# Side-chain substitutions in a minibinder against UDP-N-acetylmuramoyl-L-alanyl-D-glutamate synthetase

A protein surface that mixes charged, oily and backbone groups poses a problem of compensation: a binder must bury nonpolar atoms while replacing the hydrogen bonds that polar groups make with water. This site on UDP-N-acetylmuramoyl-L-alanyl-D-glutamate synthetase from Bacilli presents such a mixture, with a charged helix beside a largely hydrophobic strand. All structures and effects described here are computed, not measured.

Target sequence: MLSTFSGVEHRLQFVKEVEGRRFYNDSKATNILASQKALEAFEQPIVLLAGGLDRGNDFDDLIPSLKNVKALIAFGQTKEKLAKAANQAGVKTVLFANLMEDAVDLAFKHSNKEDVVLLSPACASWDQYKTFEERGKRFVEAVQSL

Starting 68-residue binder: QSVEEEVEEYFDRAKRLVERDMPNVRVRRGKRIREGENTVAIPYYFEYYDESGRLIREDPRILIVVNQ

Co-folded model of the target and the binder:
Amino acid sequence: MLSTFSGVEHRLQFVKEVEGRRFYNDSKATNILASQKALEAFEQPIVLLAGGLDRGNDFDDLIPSLKNVKALIAFGQTKEKLAKAANQAGVKTVLFANLMEDAVDLAFKHSNKEDVVLLSPACASWDQYKTFEERGKRFVEAVQSL
Amino acid sequence: QSVEEEVEEYFDRAKRLVERDMPNVRVRRGKRIREGENTVAIPYYFEYYDESGRLIREDPRILIVVNQ
Repeated sequence: MLSTFSGVEHRLQFVKEVEGRRFYNDSKATNILASQKALEAFEQPIVLLAGGLDRGNDFDDLIPSLKNVKALIAFGQTKEKLAKAANQAGVKTVLFANLMEDAVDLAFKHSNKEDVVLLSPACASWDQYKTFEERGKRFVEAVQSL
Repeated sequence: QSVEEEVEEYFDRAKRLVERDMPNVRVRRGKRIREGENTVAIPYYFEYYDESGRLIREDPRILIVVNQ
């Protein structure tokens, strides 16, 4: 019963396994470096949810860490910049979704058994959410409703 | 702005950036597919050309847009 820890809330937090997909909440990843670390923690194919406030930066530094990403669901002000990085990284599927509930539903539909579904935004949340904790809560609630 | 307008504007910008940054690659958009009331899927292709201008490979991609 104690063989798995969910980790620190909003930092690579295991949320739930749904039909073989493992969902992780990394909403605390408010910058590229934090998101790189989360992405590099997994060997499995990743369905990535990312986006948020645009501070004028590009996401080219993220490109090497996208090698295992099979689909990007992008949102917020930075969605096109993230899509650019994903295209350059060779990511086959790019999805745009405005609401976290839609993003999670798409992530389930575009993932397979044994895939990782990861919220790791690489952006502050303030364009859509008061805090990264609120963003993470919305993700967890959406996953629990699957 | 409609989903159709968002898609058109996105592909105009993305095509320019990809072709600028990857001069041997062209972006070709496929026929869009309406997958639901608020969902559109658009296939697109990275076309790779050799130095003589011959198409040597297509790399299929897909963009999916959910509008609220």

In the starting model, the binder's first helix lies against target residues 79 to 87, and its fourth strand pairs with the target backbone at Lys92, Val94 and Phe96. Every substitution is in the binder, and each mutant is made from the best design so far, initially the starting one.

## Tyrosine 10 to threonine and arginine 13 to asparagine

In this mutant, the predicted bond with the target is far weaker than in the starting design, and no reliable pose emerges. Tyr10 originally lies against target Glu80, Ala83 and Phe96 and hydrogen-bonds to Asn87, while Arg13 forms a salt bridge with Glu80. Shortening both side chains and removing the charge plausibly leaves the helix poorly anchored.

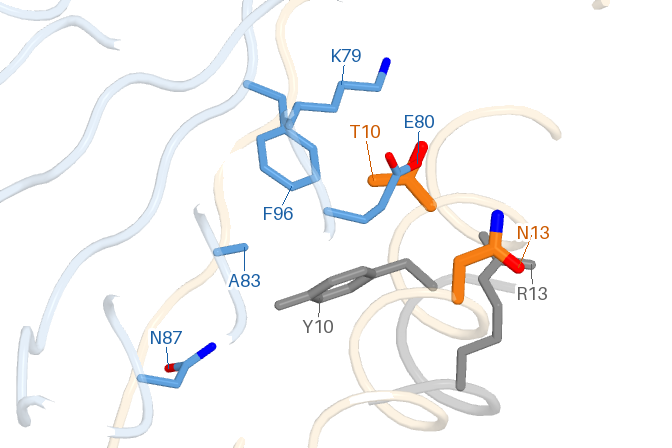
Tyrosine 10 to threonine and arginine 13 to asparagine near target Glu80, Ala83 and Phe96, with old side chains gray, new ones orange and target residues blue. Each close-up shows one of several predicted models, with close polar atoms joined by dashes; some don't hold up in repeat predictions, and the text doesn't count them.

## Glutamate 6 to lysine and arginine 13 to alanine

Grafting this pair onto the starting design greatly loosens its predicted grip, leaving its placement uncertain. Glu6 and Arg13 ordinarily form salt bridges with target Lys79 and Glu80, respectively. Neither replacement can do so, and Lys6 may also repel Lys79.

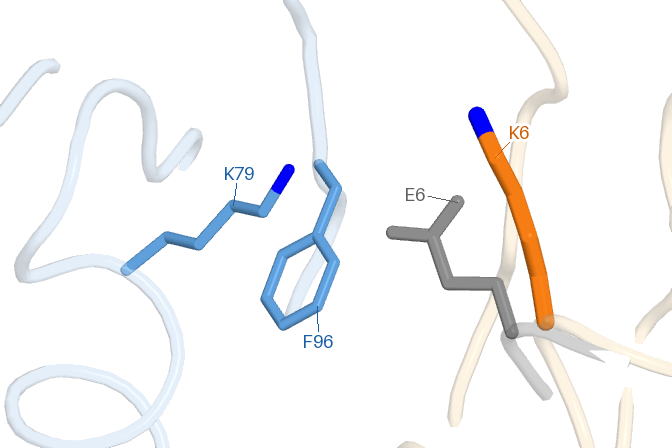
Glutamate 6 to lysine, with target Lys79 and Phe96.

## Tyrosine 10 to methionine and arginine 61 to valine

Relative to the starting design, these substitutions seem to strongly disfavor the predicted complex, which has no dependable geometry. Arg61 normally hydrogen-bonds to the target backbone at Asn87 and Val91. Valine's side chain cannot donate such bonds, and methionine lacks the hydroxyl of Tyr10, so either loss could contribute.

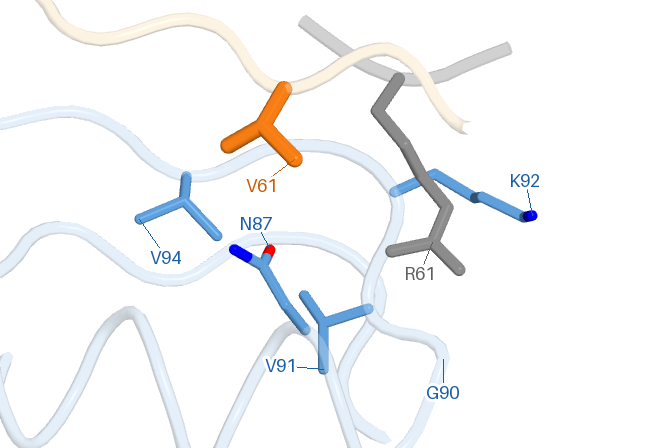
Arginine 61 to valine, with target Asn87, Gly90, Val91 and Lys92.

## Isoleucine 62 to phenylalanine and isoleucine 64 to leucine

This mutant is predicted to be much less able to bind, and cannot be placed with confidence. The two isoleucines pair with the target backbone and rest on target Thr93 and Leu95. Side chains branched at the beta carbon favor strands, so replacing both may weaken the pairing.

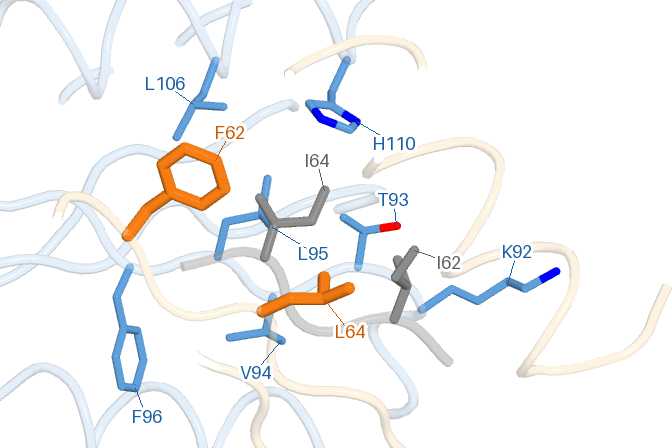
Isoleucine 62 to phenylalanine and isoleucine 64 to leucine, with target residues Lys92 to Phe96.

## Alanine 14 to isoleucine and valine 18 to leucine

With these substitutions in place, predicted binding rises sharply. Neither original residue touches the target consistently, whereas Ile14 reaches target Glu80, Ala83 and Phe96, and Leu18 meets Lys84 and Asn87. The larger side chains probably fill spare room between the helices, using the hydrocarbon portions of polar residues as packing surface.

Nearby, binder Tyr10 trades its contact with Ala83 for packing and a hydrogen bond with target Lys79, which loses its salt bridge to binder Glu6. Both substitutions are carried forward in what is now the best design so far.

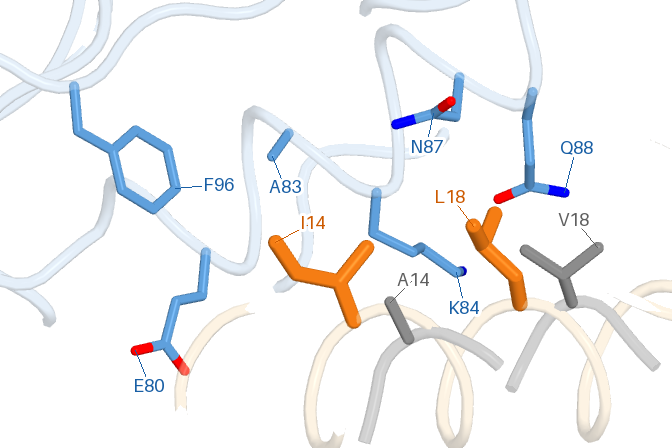
Alanine 14 to isoleucine and valine 18 to leucine, with target Glu80, Ala83, Lys84, Asn87 and Phe96.

## Methionine 22 to leucine and tyrosine 44 to leucine

These changes make the binder engage the target far worse in the prediction, with no settled pose. Beforehand, Met22 in a loop touches target Gln88, and Tyr44 in the third strand both packs against and hydrogen-bonds to Asn87. Leucine cannot supply that bond, which may explain part of the decline.

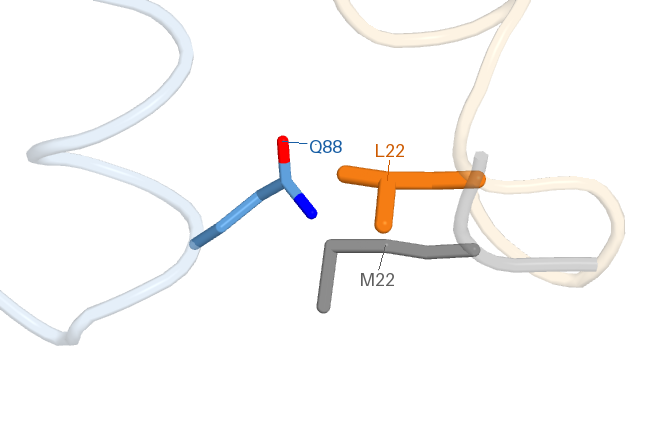
Methionine 22 to leucine, with target Gln88.

## Aspartate 21 to glutamate and glutamine 68 to methionine

Here the modelled association is much weaker than in the best design so far. Glu21 loses the packing and salt bridge that Asp21 makes with target Lys84, yet remains near the like charge of target Asp60. Met68 gives up contact with target Leu99 and only grazes other residues. Preserving a charge evidently need not preserve its pairing.

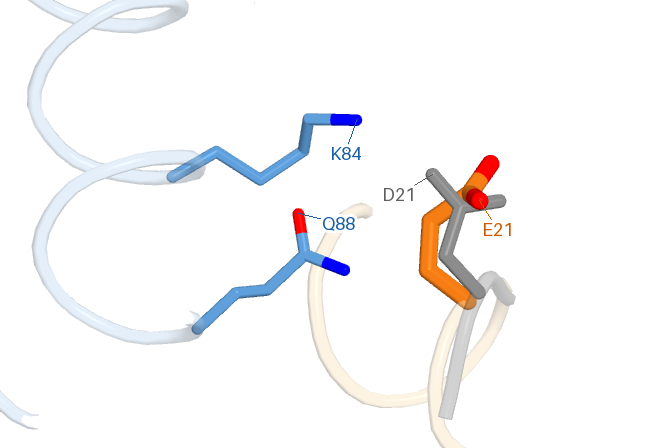
Aspartate 21 to glutamate, with target Lys84 and Gln88.

## Isoleucine 14 to leucine and arginine 61 to lysine

Introducing this pair markedly loosens the predicted hold on the target. Leu14 touches target Ala83 and Lys84 but no longer Glu80 or Phe96. Lys61 merely brushes the target loop, losing arginine's hydrogen bond to the Asn87 backbone. Side-chain shape appears to matter even when chemical class is conserved.

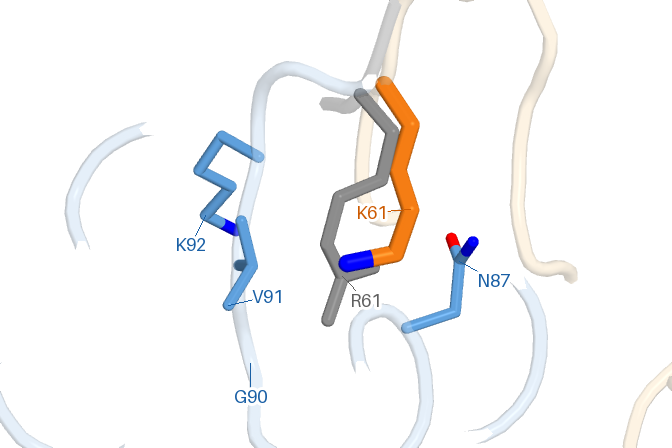
Arginine 61 to lysine, with target Asn87, Gly90, Val91 and Lys92.

## Leucine 18 to tyrosine and valine 66 to isoleucine

Relative to the best design so far, these substitutions seem to strongly disfavor the computed complex, and no trustworthy pose results. Leu18 fits against target Lys84 and Asn87, while Val66 pairs with the Phe96 backbone and contacts Asp102 and Leu106. Both replacements are larger, so crowding is a possible cause.

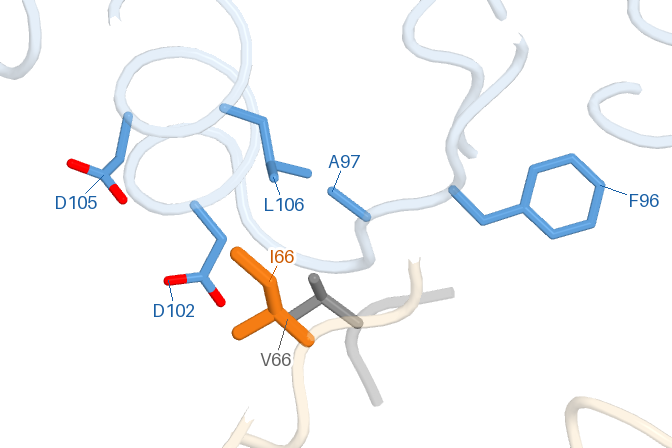
Valine 66 to isoleucine, with target Phe96, Asp102 and Leu106.

## Leucine 17 to tyrosine and isoleucine 62 to asparagine

This mutant is expected to be less able to bind. Tyr17 retains leucine's contact with target Lys84. Asn62 keeps the backbone bonds to target Lys92 and Val94 but loses the packing against Thr93, and binder Ile14 slips off Glu80 and Phe96. Reduced packing, despite intact strand pairing, may account for the drop.

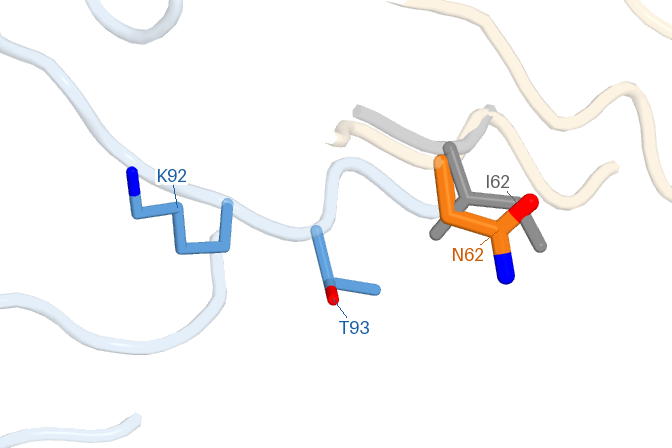
Isoleucine 62 to asparagine, with target Lys92 and Thr93.

## Isoleucine 62 to valine and leucine 63 to glycine

With this pair in place, predicted binding falls steeply and the binder's position becomes uncertain. Valine offers less surface to target Thr93, while glycine removes the side chain that covers Val94 and Phe96. Glycine's flexibility may also destabilize the strand.

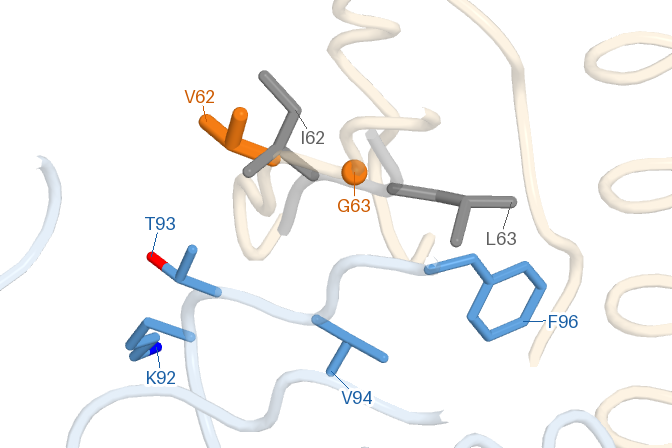
Isoleucine 62 to valine and leucine 63 to glycine, with target Thr93, Val94 and Phe96.

## Arginine 61 to isoleucine and valine 65 to leucine

These substitutions make the binder a far poorer predicted partner, without a credible pose. Isoleucine cannot reproduce the hydrogen bond from Arg61 to the target Asn87 backbone, and leucine may fit Phe96 less well than Val65 does. Their separate effects are unresolved.

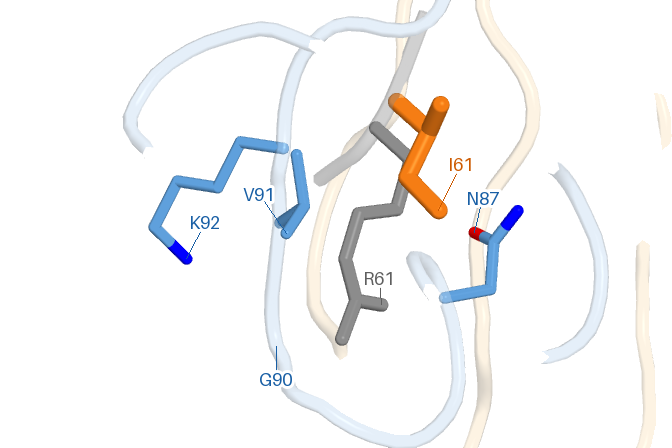
Arginine 61 to isoleucine, with the mutant laid onto the earlier design's pose beside target Asn87, Gly90 and Lys92.

## Isoleucine 14 to valine and leucine 63 to isoleucine

In this mutant, predicted binding is much weaker than in the best design so far. Val14 keeps target Glu80 and Ala83 but falls short of Phe96. Ile63 also loses Phe96 and scarcely reaches Val94. Two modest changes thus withdraw packing from the same aromatic ring, a likely reason for the decline.

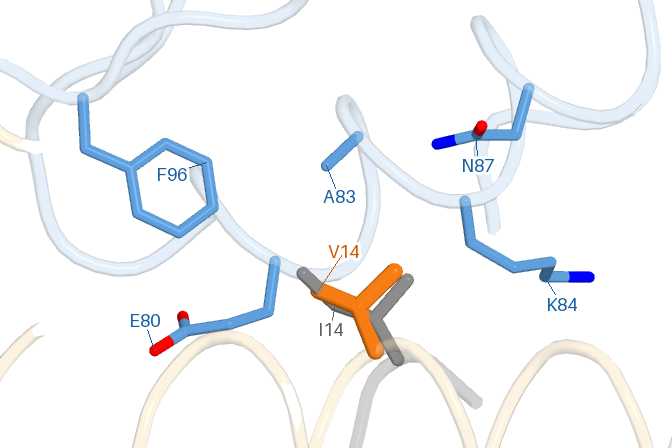
Isoleucine 14 to valine, with target Glu80, Ala83 and Phe96.

## Tyrosine 10 to methionine and isoleucine 64 to asparagine

Grafting these onto the best design so far greatly weakens its modelled grip. Met10 still touches target Glu80 and Phe96 but loses Lys79, and binder Ile14 loses Ala83. Asn64 preserves the backbone bonds and contact with target Leu95, although a polar amide probably suits that oily neighbor poorly.

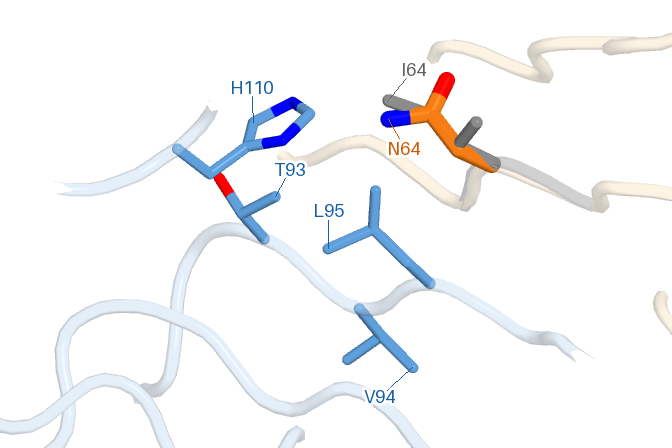
Isoleucine 64 to asparagine, with target Val94, Leu95 and His110.

## Tyrosine 10 to histidine and isoleucine 14 to alanine

This combination seems to strongly disfavor complex formation in the prediction. His10 stays against target Lys79 and Phe96 and hydrogen-bonds to Glu80 instead of Lys79. Ala14 loses Ala83 and Phe96 and hardly reaches Glu80, suggesting that the new bond cannot compensate for the vacated space.

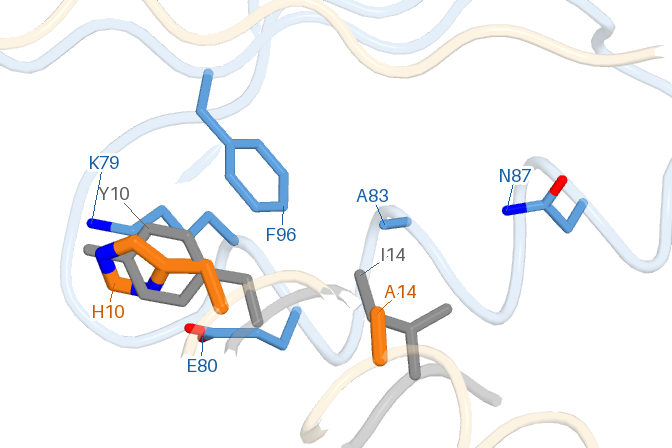
Tyrosine 10 to histidine and isoleucine 14 to alanine, with target Lys79, Glu80, Ala83 and Phe96.

## Leucine 17 to lysine and isoleucine 64 to methionine

This mutant is predicted to be far less able to bind. Lys17 nearly loses leucine's contact with target Lys84, perhaps through charge repulsion. Met64 keeps the backbone bonds and the packing against target Leu95, so its contacts reveal no obvious penalty.

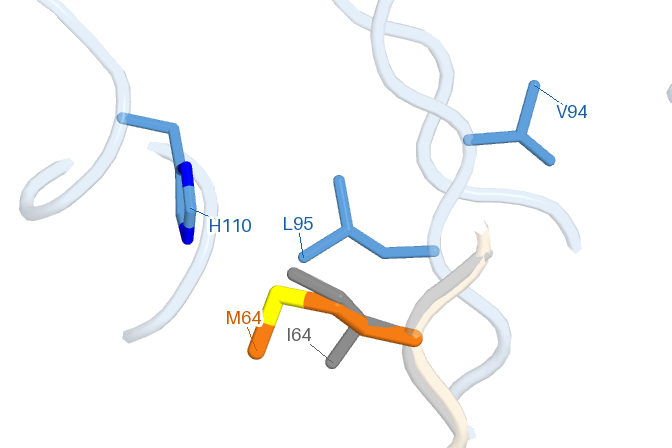
Isoleucine 64 to methionine, with target Val94, Leu95 and His110.

## Tyrosine 10 to serine and leucine 17 to methionine

With these substitutions in place, predicted binding rises. Ser10 gives up tyrosine's contacts with target Lys79 and Phe96 and hydrogen-bonds to Glu80. Met17 retains Lys84 and also reaches Glu80, plausibly because its flexible chain can span both. The aromatic ring at position 10 is therefore dispensable in this setting, though neither substitution can be credited alone. Both are carried forward.

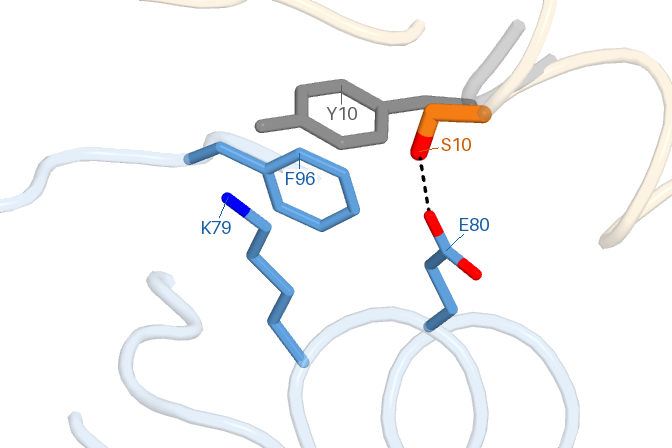
Tyrosine 10 to serine, with target Lys79, Glu80 and Phe96.

## The resulting design

The best design overall carries Ser10, Ile14, Met17 and Leu18, all on the first helix. It is predicted to bind far better than the starting design, with a confidently modelled interface.

Final sequence: QSVEEEVEESFDRIKRMLERDMPNVRVRRGKRIREGENTVAIPYYFEYYDESGRLIREDPRILIVVNQ

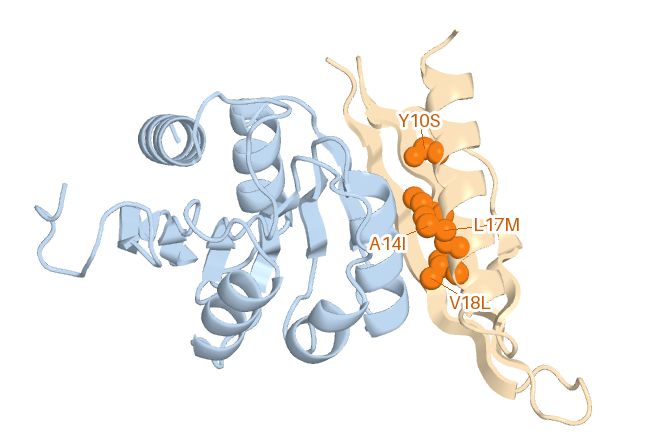
The final complex, with the target pale blue, the binder pale orange and side chains that differ from the start as orange spheres.

## What the target asks of a binder

Because the substitutions come in pairs, preferences at single positions remain inferences. Along the binder helix, the predictions favor fitted hydrophobic side chains: isoleucine at 14 reaching target Ala83 and Phe96, methionine at 17 across Glu80 and Lys84, and leucine at 18 against Lys84 and Asn87. Polar partners surround them, with binder Ser10 and Arg13 engaging Glu80, Asp21 pairing with Lys84, and Tyr44 and Arg61 hydrogen-bonding to Asn87.

Along the target strand, the predictions favor backbone pairing through binder Ile62, Ile64 and Val66, with Leu63 and Val65 covering Phe96. They argue against shrinking position 14, enlarging 18, placing a positive charge at 17, replacing Arg13 or Arg61, and introducing glycine or polar residues at 62 to 64. Even conservative exchanges in this strand accompany large predicted losses.